Biochemist: The target is a DUF3806 domain-containing protein from Archangiaceae, possibly just one domain of it: MQLRLKYPPTPEAAPKHAALCVCAALLLNDIELDYSVESLELLDGLLDRLHRDGVPAEQVAEVLFAFGCYVGEVFVRHAGAGWCRTEGTSMEGVTGFPLLIQLGPQRYCNPLGKVFKRLAEGGEHALPSFYALFSRREAPARDFLYDRH

The starting minibinder is: LAERLRGKSFAEQWRIVFEYFREVLPDENDPEGSIWIFEMLDGRYVRLDVNTLEVREYDSLAEIQ

Structural biologist: Every structure and binding verdict here is computed rather than measured.

Biochemist: In round one, would Q13R/E19Y make the binder a stronger or a weaker candidate?

Structural biologist: Weaker, the prediction says. Both positions lie on the binder's first helix and stay peripheral: 13 grazes target L28, while 19 grazes target K6 and now R4 too. Among other shifts, binder V24 loses its backbone hydrogen bond to target Y7, which may explain the decline.

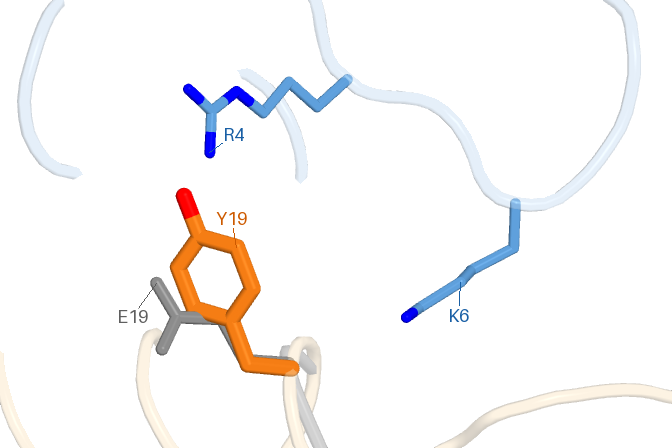
E19Y near target R4 and K6, with the old side chain gray, the new one orange and target residues blue. Only one of the repeated predictions is pictured each time, with dashes for its possible hydrogen bonds; only those that persist from model to model count as bonds in the text.

Biochemist: Does E19P/F38W reduce binding?

Structural biologist: Yes, predicted binding falls. On the second strand, tryptophan keeps phenylalanine's contacts with target A19, L20 and C23 and adds a hydrogen bond to Y7. But binder V24 again loses its backbone bond, and proline, which no longer reaches target K6, may distort the helix.

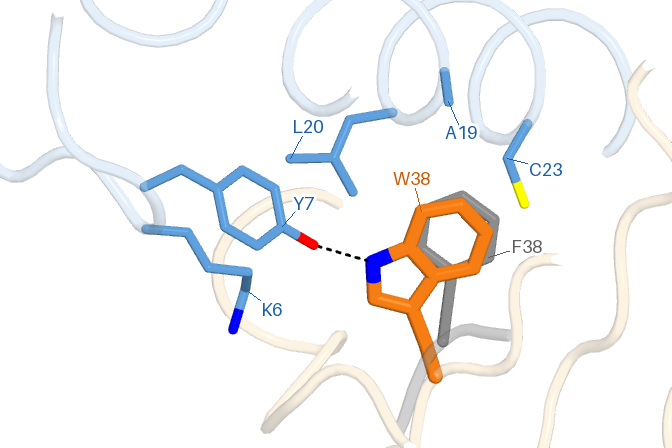
F38W with target K6, Y7, A19, L20 and C23.

Biochemist: Is R15Y/E19K better, worse or the same as the running best?

Structural biologist: Worse, as modelled. Position 15 still only brushes target Q59 and V63, and 19 brushes K6, where lysine could meet charge repulsion. Binder V24, F38 and L48 each lose a contact as well.

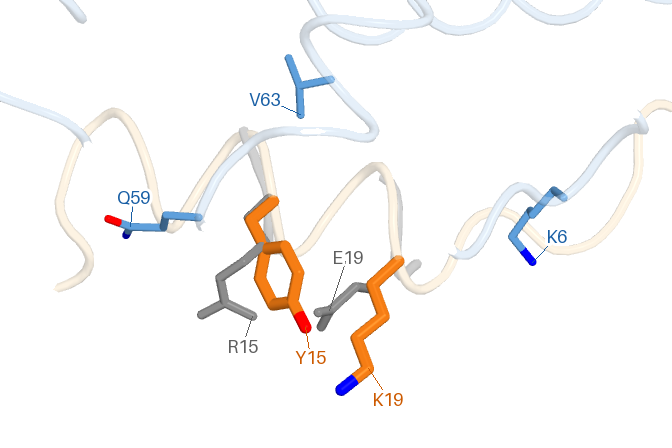
R15Y and E19K with target K6, Q59 and V63.

Biochemist: Would Q13F/E23L help or hurt the interaction?

Structural biologist: It is predicted to hurt badly. Q13 barely reached target L28, and E23, on the first strand, barely reached target Y7. With both hydrophobic, no reliable complex emerges, so contacts cannot tell us why.

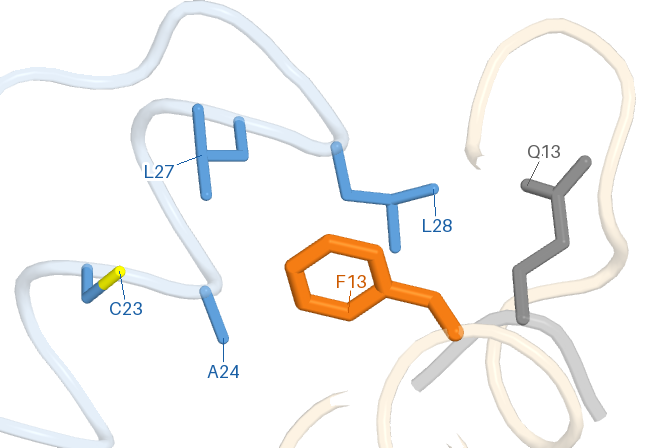
Q13F with target C23, A24, L27 and L28.

Biochemist: Would L53M be a stronger or a weaker candidate?

Structural biologist: Stronger, by prediction. On the fourth strand, leucine lay against target loop residues E32, L33 and D34. Methionine keeps those and also reaches target L26, probably because it is longer and more flexible. This becomes the running best.

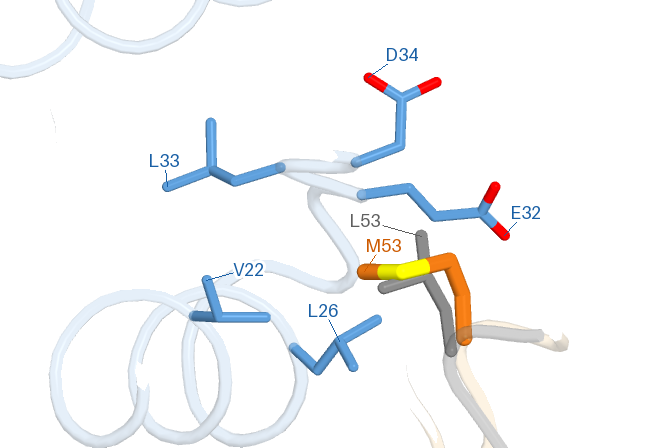
L53M with target V22, L26, E32, L33 and D34.

Biochemist: Does E23R/V55L reduce binding?

Structural biologist: No, predicted binding rises greatly, and both mutations are kept. Arginine grazes target Y7 as glutamate did. Leucine, on the fourth strand, meets the same target L26 and L27 as valine, perhaps filling that hydrophobic patch more fully. The contacts change too little to credit either mutation.

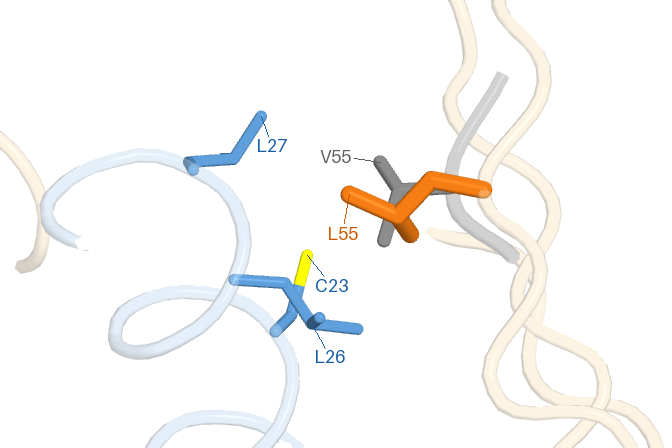
V55L with target C23, L26 and L27.

Biochemist: How does L5F/L48K compare with the running best?

Structural biologist: Far worse, computationally. Loop position 5 still rests against target L28. On the third strand, lysine leaves target V22 for L26, putting a charge beside a hydrophobic surface. That plausibly costs more than a new salt bridge from binder E19 to target R4 repays.

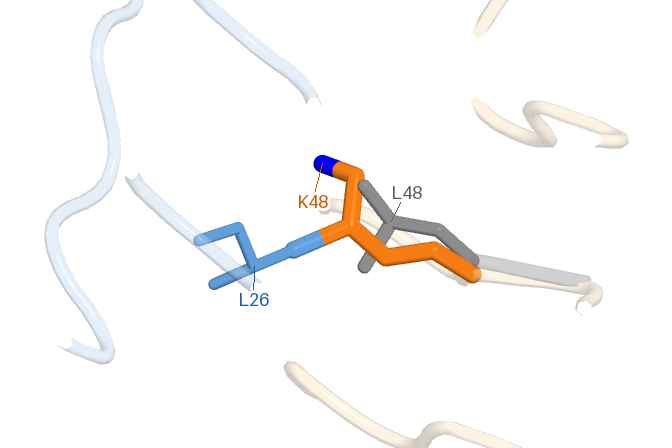
L48K with target L26, the old binder laid onto the new pose.

Biochemist: Would Y20N help or hurt?

Structural biologist: Hurt, and severely: the prediction finds no dependable binding arrangement. Y20, on the first helix, had no stable target contact, so the ring may instead support the binder's own fold.

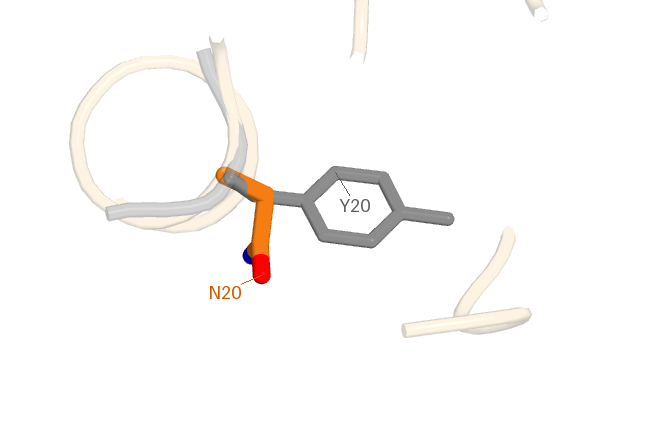
Y20N, with the variant laid onto the earlier design's pose and no target residue close enough to draw.

Biochemist: Is W14I/R15Y/F21L a stronger or a weaker candidate?

Structural biologist: Much weaker, it seems from the model. W14, on the first helix, nestles among target A24, A25, L28, L46, V63 and F67 and hydrogen-bonds to N29. Isoleucine retains only L28 and V63. Loop position 21 gains target L27 but loses L20 and its backbone bond to K6. Y15's new hydrogen bond to target R4 apparently cannot offset losing two aromatic anchors.

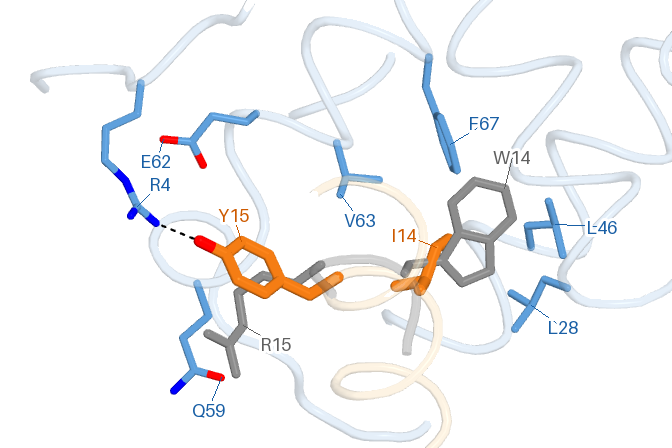
W14I and R15Y with target R4, L28, L46, Q59, E62, V63 and F67.

Biochemist: Does W14F/F38N reduce binding?

Structural biologist: Yes, sharply, in the prediction. Phenylalanine occupies part of the tryptophan's pocket but loses target A25, L46 and the hydrogen bond to N29. The small, polar asparagine lets go of target A19, L20 and C23. The binder shifts, and either mutation could be responsible.

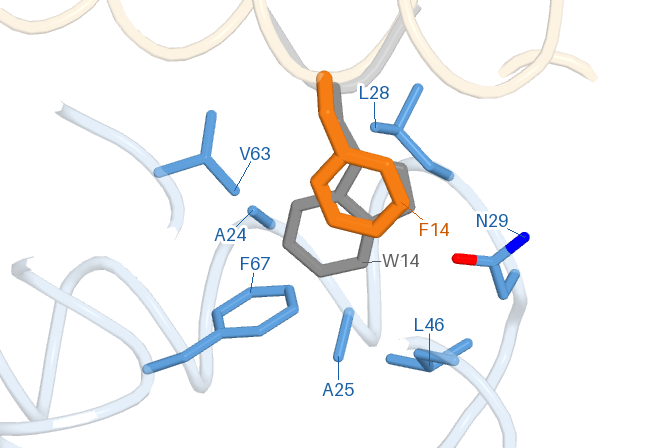
W14F with target A24, A25, L28, N29, L46, V63 and F67.

Biochemist: Is R23V better, worse or the same?

Structural biologist: Predicted to be far worse. A faint contact with target Y7 disappears, and binder F21 trades target A24 for L27, which hardly explains so large a drop. Arginine's charge or length may matter, and might have contributed in round six.

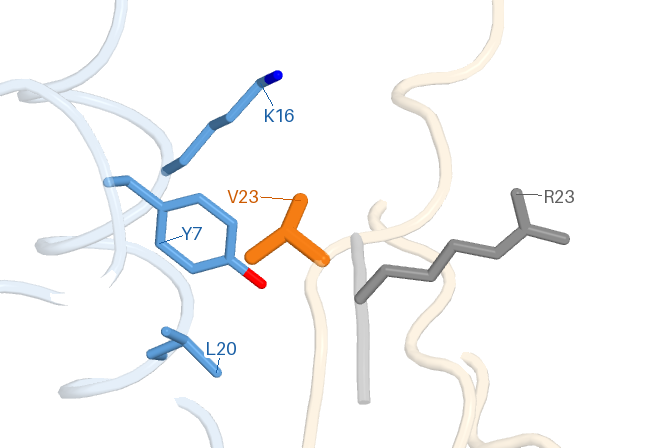
R23V with target Y7, K16 and L20.

Biochemist: Would L48Y help or hurt?

Structural biologist: It is expected to hurt a great deal. Tyrosine keeps target V22 and adds C23, but binder M53 loses target L26 and L33. The bulky ring may crowd its neighbor out.

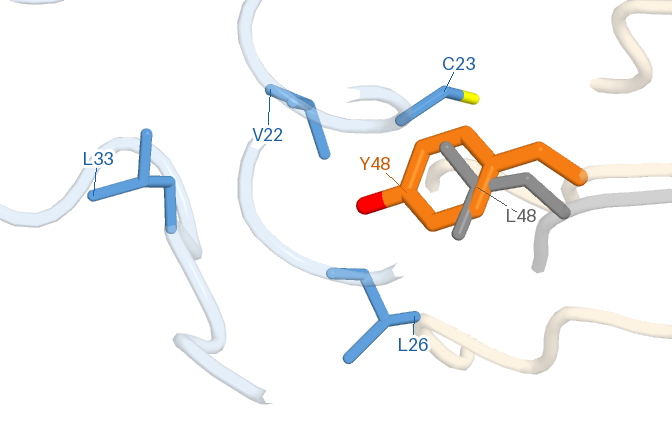
L48Y with target V22, C23, L26 and L33.

Biochemist: Would Q13M be stronger or weaker?

Structural biologist: Weaker, as computed. Methionine skims target L28 just as glutamine did, and binder F21 even picks up target L27. The contacts leave this result unexplained.

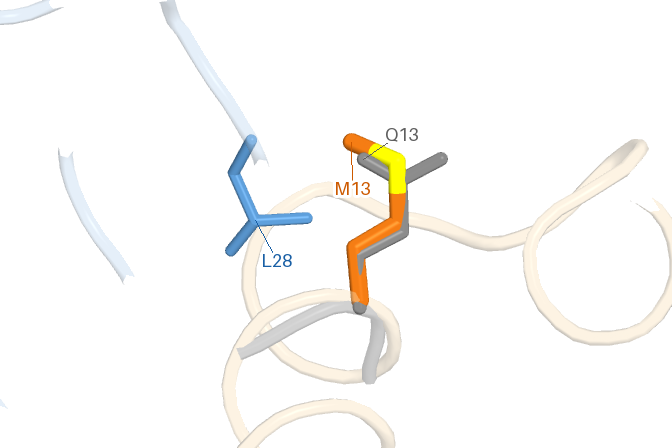
Q13M with target L28.

Biochemist: Does W14I/R15N reduce binding?

Structural biologist: Yes, the predicted loss is large. Asparagine gains a hydrogen bond to the backbone of target Q59, but isoleucine reaches only target L28, L50 and V63. As in round nine, an underfilled pocket is the likely cause.

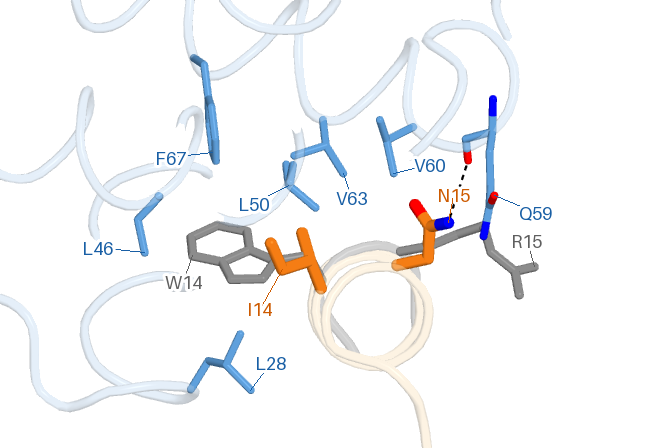
W14I and R15N with target L28, L46, L50, Q59, V60, V63 and F67.

Biochemist: Is R22K/D27K/R44K better, worse or the same as the running best?

Structural biologist: Better, as predicted, so all three are kept. Position 22, on the first strand, still grazes target K6, while 27 in a loop and 44 on the third strand make no lasting contact. Binder E12 gains a hydrogen bond to target Q59, and F21 reaches target L27, so the benefit may be indirect.

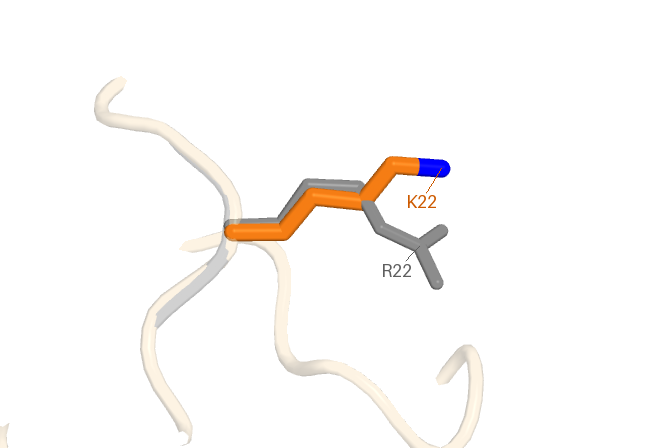
R22K, with no target residue close enough to draw.

Biochemist: Would W14K/F38S help or hurt?

Structural biologist: Hurt heavily, with no credible complex predicted. A charge replaces the tryptophan in the target's hydrophobic pocket, and serine is probably too small and polar to cover target A19, L20 and C23.

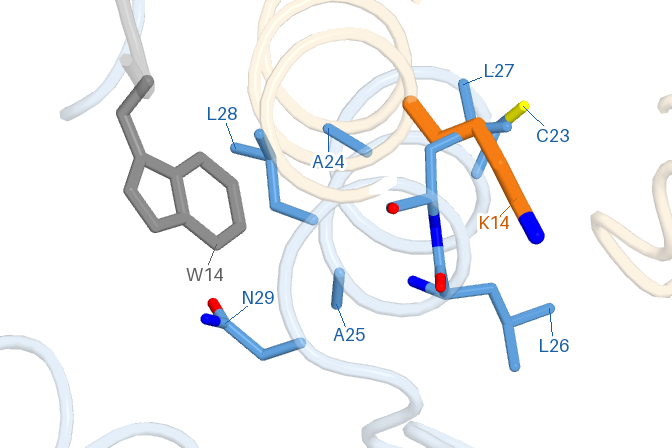
W14K, with the variant laid onto the earlier design's pose, beside target C23, A24, A25, L26, L27, L28 and N29.

Biochemist: Which design is best overall?

Structural biologist: The one carrying R22K/E23R/D27K/R44K/L53M/V55L, predicted to bind far better than the start, with a confidently modelled interface: LAERLRGKSFAEQWRIVFEYFKRVLPKENDPEGSIWIFEMLDGKYVRLDVNTMELREYDSLAEIQ

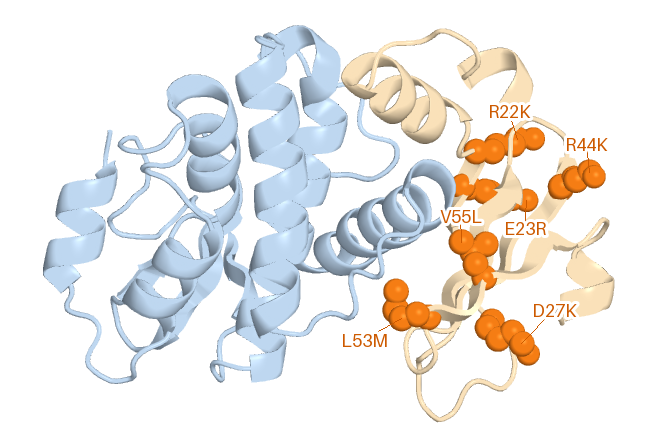
The final complex, with the target pale blue, the binder pale orange and side chains that differ from the start as orange spheres.

Biochemist: What does this target want from a binder?

Structural biologist: The predictions favor broad hydrophobic cover of its helices. Binder W14 fills the pocket by target L28 and F67 and bonds to N29, although it was never replaced alone. Aromatic F10, F18, F21, W36 and F38 extend that cover, while backbone hydrogen bonds from binder 19, 21 and 24 hold target K6 and Y7.

On the binder's strands, they favor leucine at 48, methionine at 53, and arginine at 23 together with leucine at 55. Q13 and Y20 are worth keeping despite little or no target contact. They disfavor smaller or polar replacements at 14 and 38, charge or bulk at 48, and trading hydrophobic packing for a peripheral hydrogen bond.